# Reading the interface between a minibinder and a DUF2833 protein

The target is a DUF2833 domain-containing protein from Acetobacteraceae, and the sequence here may be just one domain of it. Its binding site combines a helical face of charged, polar and aromatic side chains with neighboring strands and loops.

Target sequence: MLSYRSVVPQDAALIAPLLRRSDHLEVLRSGQGDVAGALRRSVEQSAHGMAGLFYDESGPVALFGVAPRLDVGIPWLVGTPALERHQKAFLRETRFWVRHWQQRYPLLMNHVDASYCQAIRWLSWLGFQIEPPQPTGLNGALFCRFTMERGPSCA

Starting minibinder, 94 residues: MTPLESVKEIAEEKGGKEALVAILKDILEDYIDFEDFEDFIGKILSEDEEFGFPSVATYQLIVQVLEDPEVKSLLSEEEIERLERIKEAYEKKQ

Folding the sequences together gives this model.
């Protein structure tokens, strides 16, 4: 069963060696260098109460959060192969967190590896707009900018 | 930090009690403002996982709202009833 808890500083080092191949490659292709270091920085930069760990009986499933950049929220998530056991639950959990993040950051924006088809489908299902690929990654690796904007007067 | 505590922090930054009500109603919209609520609750009980089944974090928020008298008092009687029914349906399925 998929569970949640708030992030602790050690979680980046815990999950880094367990990442599924596609998440590992995406971090490297984004030009952030050492994967454990990139995750540690993401955890440290994330808004208080807006980062956490999904886990099950066998251990870590995903590490996630949102880092502020001015008034924009920069969502990030990495997963282990265990995510494949929790596909529907994962979508429901991430839907909650996206709505929660948008209470503070009406604009969410980040980039996804253009070859990471599964992640792109999940982002689309969550309601993100996904832009065409651009060579913004390390050595021109193709990434798609994705956004979700909540209007200031929506309701 | 609990989901409710996190929502309260955001509300304090944005205008206190009025912001708290708005945030809760926005996050919980699918559960308290759904037009065909009886159909919705029926889908949860029938294990239809493609529609509306609450996340763990949503369930925790609902429980915390229902257990906090000050926050609970900010919602209508109907809204509270809906949250209680969702909580019960979630717990029955667990």
């Amino acid at each position: 069963m998929l569970s949640y808890r708030s992030v602790v500083p050690q979680d980046a080092a815990l999950i880094a060696p367990l990442l599924r191949r596609s998440d590992h490659l995406e971090v490297l292709r984004s030009g952030q260098g050492d994967v454990a270091g990139a995750l540690r920085r993401s955890v440290e930069q994330s808004a208080h109460g807006m980062a956490g760990l999904f886990y099950d009986e066998s251990g870590p499933v995903a590490l996630f959060g949102v880092a502020p950049r001015l008034d924009v929220g920069i969502p990030w998530l990495v997963g282990t192969p265990a995510l494949e056991r929790h596909q529907k639950a994962f979508l429901r959990e991430t839907r909650f967190w996206v709505r929660h993040w948008q209470q503070r950051y009406p604009l969410l924006m980040n980039h996804v590896d253009a070859s990471y088809c599964q992640a792109i489908r999940w982002l689309s299902w969550l309601g993100f707009q996904i832009e065409p690929p651009q060579p913004t990654g390390l050595n021109g690796a193709l990434f798609c900018r994705f956004t979700m904007e909540r209007g200031p007067s929506c309701a | 930090m609990t989901p409710l505590e996190s929502v309260k922090e955001i509300a304090e930054e944005k205008g206190g009690k009025e912001a708290l009500v708005a945030i809760l109603k926005d996050i919980l919209e699918d559960y308290i403002d759904f037009e065909d609520f009886e159909d919705f609750i029926g889908k949860i009980l029938s294990e239809d996982e493609e529609f509306g089944f609450p996340s763990v974090a949503t369930y925790q928020l609902i429980v915390q709202v229902l257990e906090d008298p000050e926050v609970k008092s900010l919602l209508s009687e109907e809204e509270i009833e809906r949250l209680e029914r969702i909580k019960e349906a979630y717990e029955k399925k667990q």

Every structure and outcome here reflects how a computer model sees the interface, and none comes from an experiment. Each mutant is compared with the reference, meaning the best design so far, and a substitution is carried forward only where stated.

## Binder helices 1 and 2 against the target's helical face

The first mutant, D30Q, is predicted to weaken binding. In binder helix 2, D30 forms salt bridges with target R95 and R99. Glutamine is polar but neutral, and with it the binder can no longer be placed reliably, suggesting that the negative charge matters beside these arginines.

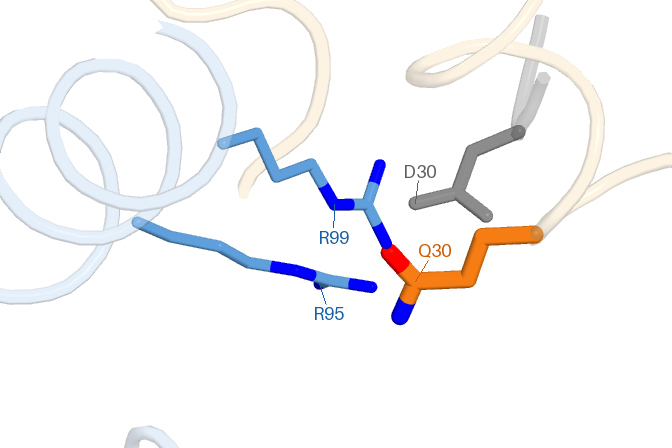
D30Q, laid onto the earlier design's pose, with the old side chain in gray, the new one in orange and target R95 and R99 in blue. In every panel, a dashed line is a polar contact in that particular model; the text counts only contacts that most of the models share.

With I23H, predicted binding is weaker. The binder's I23, also in helix 2, rests against target Q103. The mutant's placement is uncertain, but a polar ring may be a poor replacement for an aliphatic side chain here.

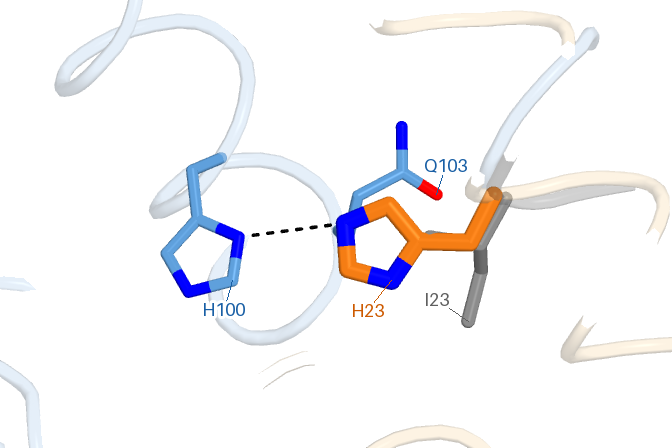
I23H beside target H100 and Q103.

K14F is predicted to impair binding. From binder helix 1, K14 donates a hydrogen bond to the backbone of target Q103. A phenyl ring cannot do that, which may be why the mutant has no well-defined binding mode.

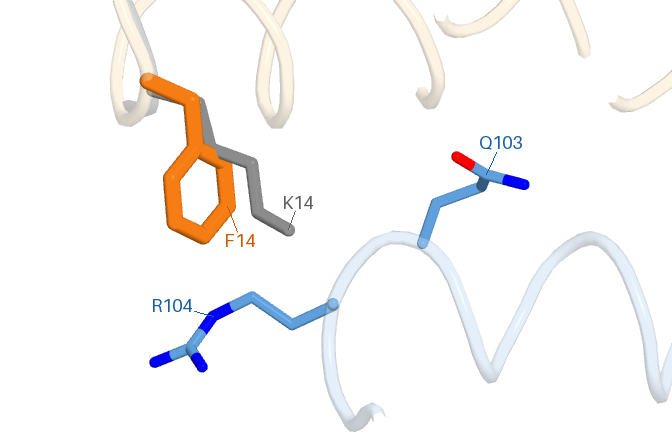
K14F near target Q103 and R104.

I23V is predicted to diminish binding. Valine keeps isoleucine's branching and hydrophobicity but is a carbon smaller, and no dependable arrangement emerges. Together with histidine, it suggests that the contact with target Q103 needs both reach and a nonpolar surface.

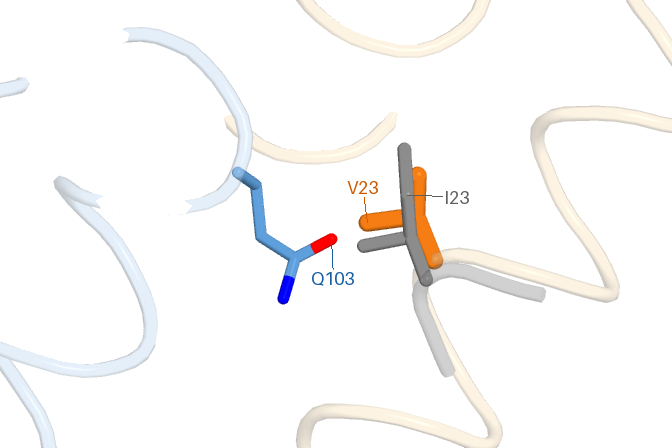
I23V next to target Q103.

## The loop before binder helix 4 and the helical contacts

S55G leaves predicted binding about the same, so serine stays. In this binder loop, S55 lies against target R92 and E93, which glycine only grazes. Meanwhile, binder V56 gains contact with target Y4, and the backbone of binder A57 gains a hydrogen bond to target E93, perhaps offsetting the loss.

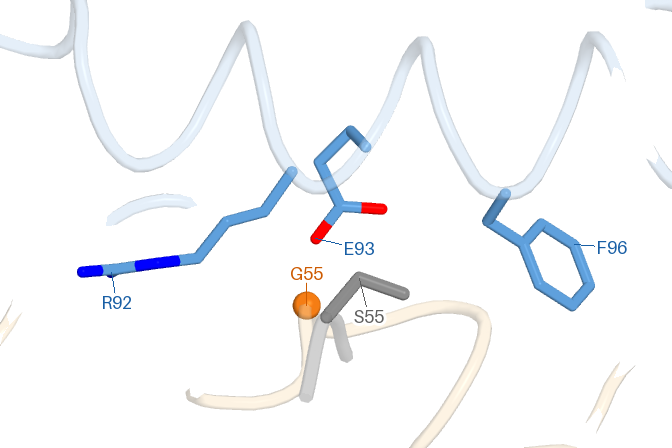
S55G with target R92, E93 and F96.

Predicted binding is weaker for E13Q. In binder helix 1, E13 forms a salt bridge with target R104, whereas the mutant cannot be positioned with confidence. Because glutamine has nearly the shape of glutamate, the missing charge is the likely cause.

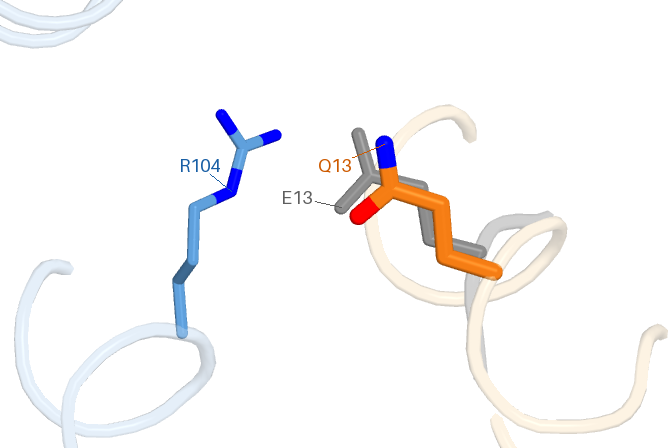
E13Q beside target R104.

I27M is predicted to strengthen binding and becomes the reference. In binder helix 2, I27 contacts target F96 and Q103. Methionine keeps these partners and also reaches target H100, plausibly because its longer, flexible chain follows the surface better. Elsewhere, binder E9 gains a salt bridge with target R104.

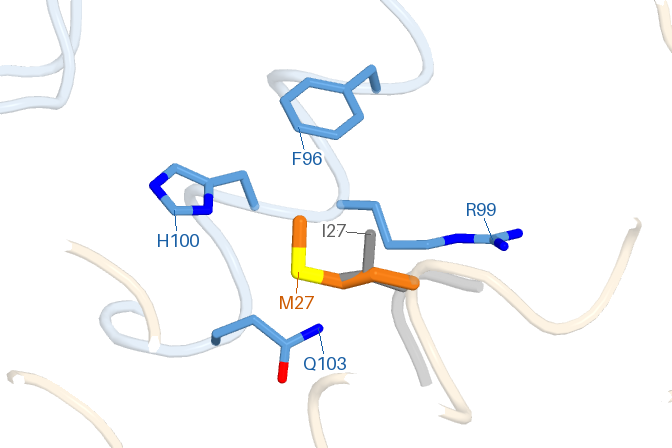
I27M among target F96, R99, H100 and Q103.

## The rim of the interface

F51E is predicted to boost binding, and it joins I27M in the reference. Neither side chain at this binder loop position holds a lasting contact with the target, although binder Q94 now meets target M1. Trading an aromatic ring for an acid may suit the arginine-rich surface nearby, but direct contacts do not explain the gain.

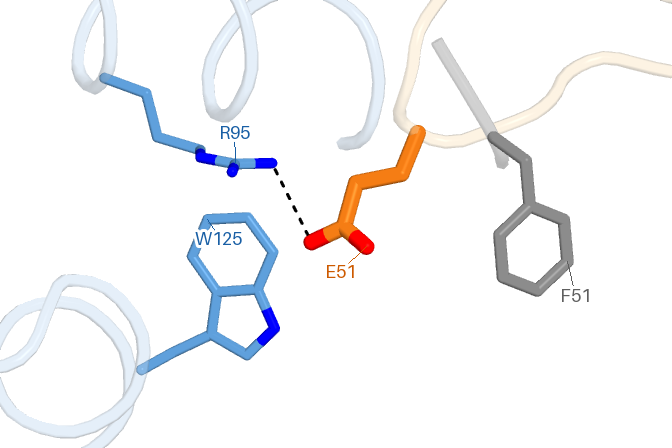
F51E with target R95 and W125.

With E29K, predicted binding is essentially unchanged, and the substitution is not kept. In binder helix 2, both glutamate and lysine merely brush target R99. The mutant loses the backbone hydrogen bond between binder D26 and target R99, along with the contact between binder Q94 and target M1, at no evident cost.

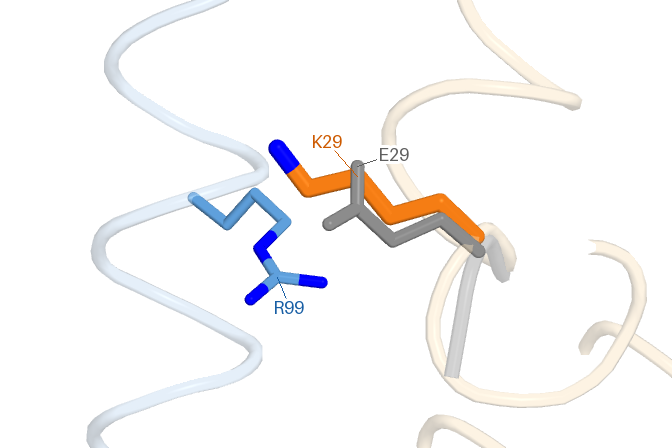
E29K near target R99.

K14W is predicted to weaken binding sharply. The lysine's hydrogen bond to the backbone of target Q103 gives way to a complex of uncertain geometry. Both aromatics tried here fare poorly, so the position seems to prefer a slender, charged donor.

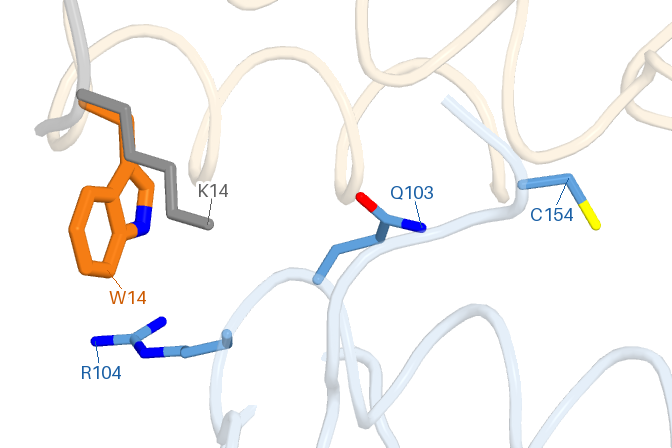
K14W with target Q103, R104 and C154.

## Along the target helix from R92 to R104

S55T is predicted to diminish binding. Like serine, threonine sits against target R92 and E93, so the contacts offer no clear explanation. Its extra methyl group may crowd or constrain the binder loop.

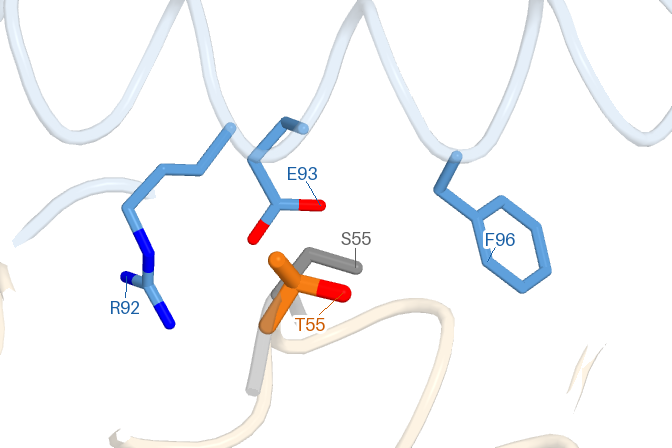
S55T beside target R92, E93 and F96.

Predicted binding is much weaker with I10F. In the reference, I10 of binder helix 1 nestles among target M50, Q103 and R104. The mutant finds no convincing placement, possibly because a rigid ring is too large for that space.

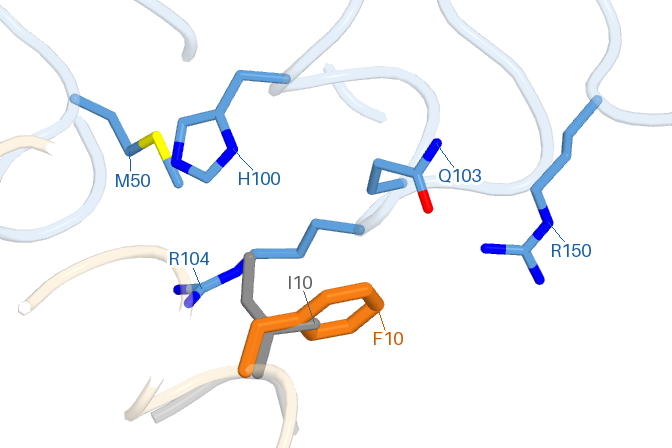
I10F among target M50, H100, Q103, R104 and R150.

A57F is predicted to impair binding severely. In binder helix 4, A57 sets its methyl group against target F96 and W97 while its backbone hydrogen bonds to target E93. Phenylalanine leaves the binder's position unresolved, and its bulk probably prevents such a close approach.

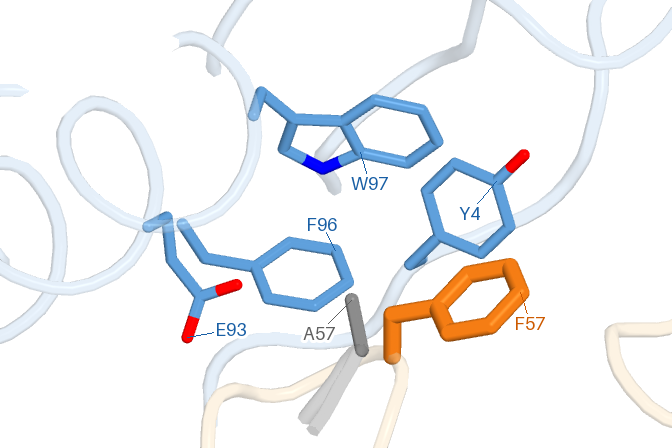
A57F with target Y4, E93, F96 and W97.

For S55N, predicted binding is far weaker. Asparagine retains the loop's contacts with target R92 and E93 and even adds a hydrogen bond to E93, so lost contacts are not the explanation. Since glycine is tolerated while threonine and asparagine are not, size may be the limit.

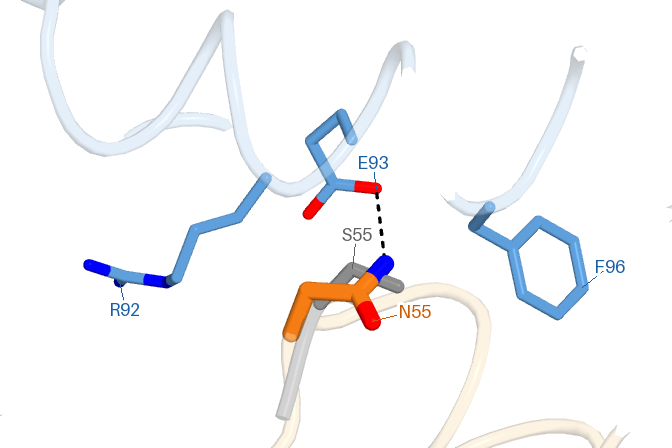
S55N near target R92, E93 and F96.

A57L is predicted to weaken binding. Leucine preserves alanine's backbone hydrogen bond and aromatic neighbors, and extends to target Y4 and F54. Touching more of the target need not mean fitting it better: like phenylalanine, leucine may be too bulky here.

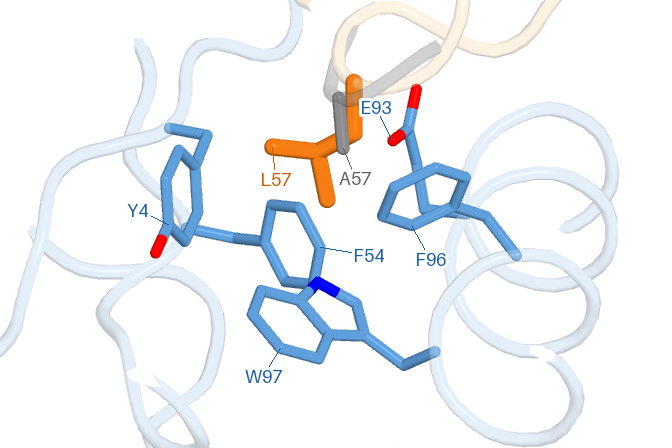
A57L among target Y4, F54, E93, F96 and W97.

E51W is predicted to diminish binding. Neither residue engages the target consistently from this binder loop, leaving the cause unclear. Glutamate does outperform both phenylalanine and tryptophan, which fits a preference for negative charge or easy solvation.

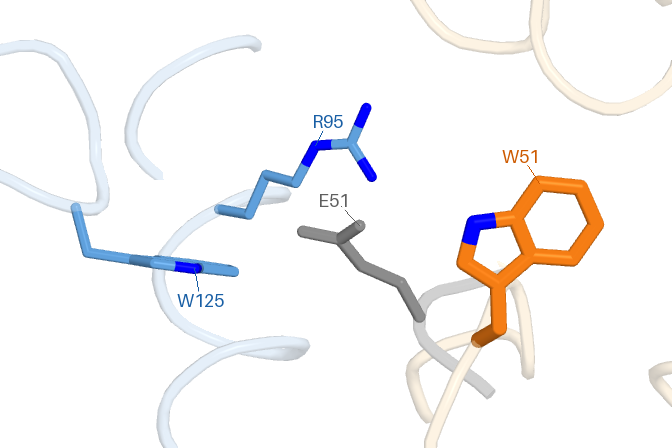
E51W with target R95 and W125.

## The target's aromatic patch

A57S is predicted to improve binding and is added to the reference. Serine keeps the backbone hydrogen bond to target E93 and the contacts with target F96 and W97, while its hydroxyl adds hydrogen bonds to E93 and W97. Next door, binder V56 trades its packing against target E93 for target S3. Unlike leucine or phenylalanine, serine appears small enough to fit while satisfying nearby polar groups.

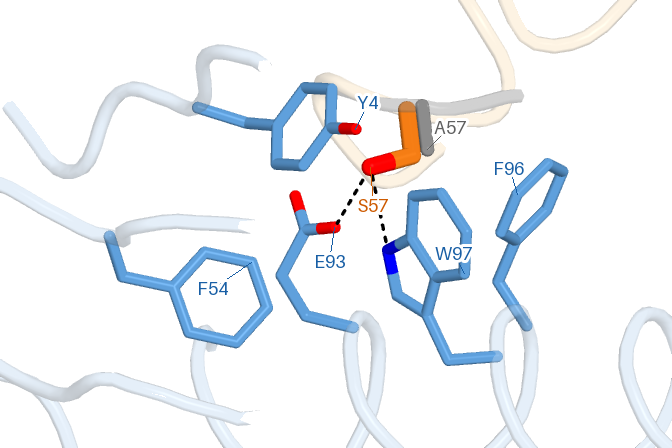
A57S among target Y4, F54, E93, F96 and W97.

With P3I, predicted binding is stronger, and this substitution is also kept. Near the start of binder helix 1, proline only skims target F96 and H100. Isoleucine settles against target Y4, F96 and W97, probably burying more of their hydrophobic surface. Binder S6 and Q60 gain hydrogen bonds to the backbones of target G49 and Y4, respectively, while the salt bridge between binder E9 and target R104 is lost.

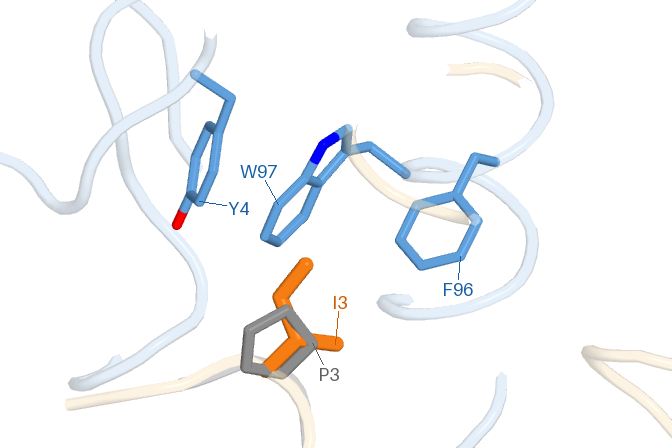
P3I beside target Y4, F96 and W97.

## The whole interface

The best design combines P3I+I27M+F51E+A57S. Its predicted binding is much stronger than that of the starting design, and its interface is modelled with confidence.

Final sequence: MTILESVKEIAEEKGGKEALVAILKDMLEDYIDFEDFEDFIGKILSEDEEEGFPSVSTYQLIVQVLEDPEVKSLLSEEEIERLERIKEAYEKKQ

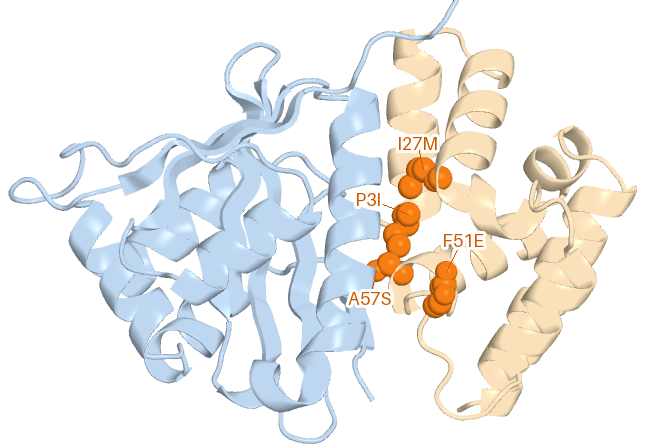
The final complex, with the target in pale blue, the binder in pale orange and the side chains of P3I+I27M+F51E+A57S as orange spheres.

The predictions favor a binder that covers the target's aromatic patch with carefully sized side chains. That means isoleucine at binder position 3 against target Y4, F96 and W97, a flexible methionine at 27 across target F96, H100 and Q103, and a small serine at 57 bonding to target E93 and W97. Binder isoleucines 10 and 23 complete the packing around target Q103.

Around this core, they favor acids facing the target's arginines. Binder E13 pairs with target R104, and in the final model binder D26 pairs with target R99 and R150. Binder E29 also pairs with R99 there, although it tolerates charge reversal earlier. Binder K14, D30 and E51 are preferred to the alternatives tried, even though none makes a steady contact in the final interface.

The changes to avoid on the binder are neutralizing positions 13 or 30, placing aromatics at 10, 14 or 51, making 23 shorter or polar, and going larger than serine at 55 or 57.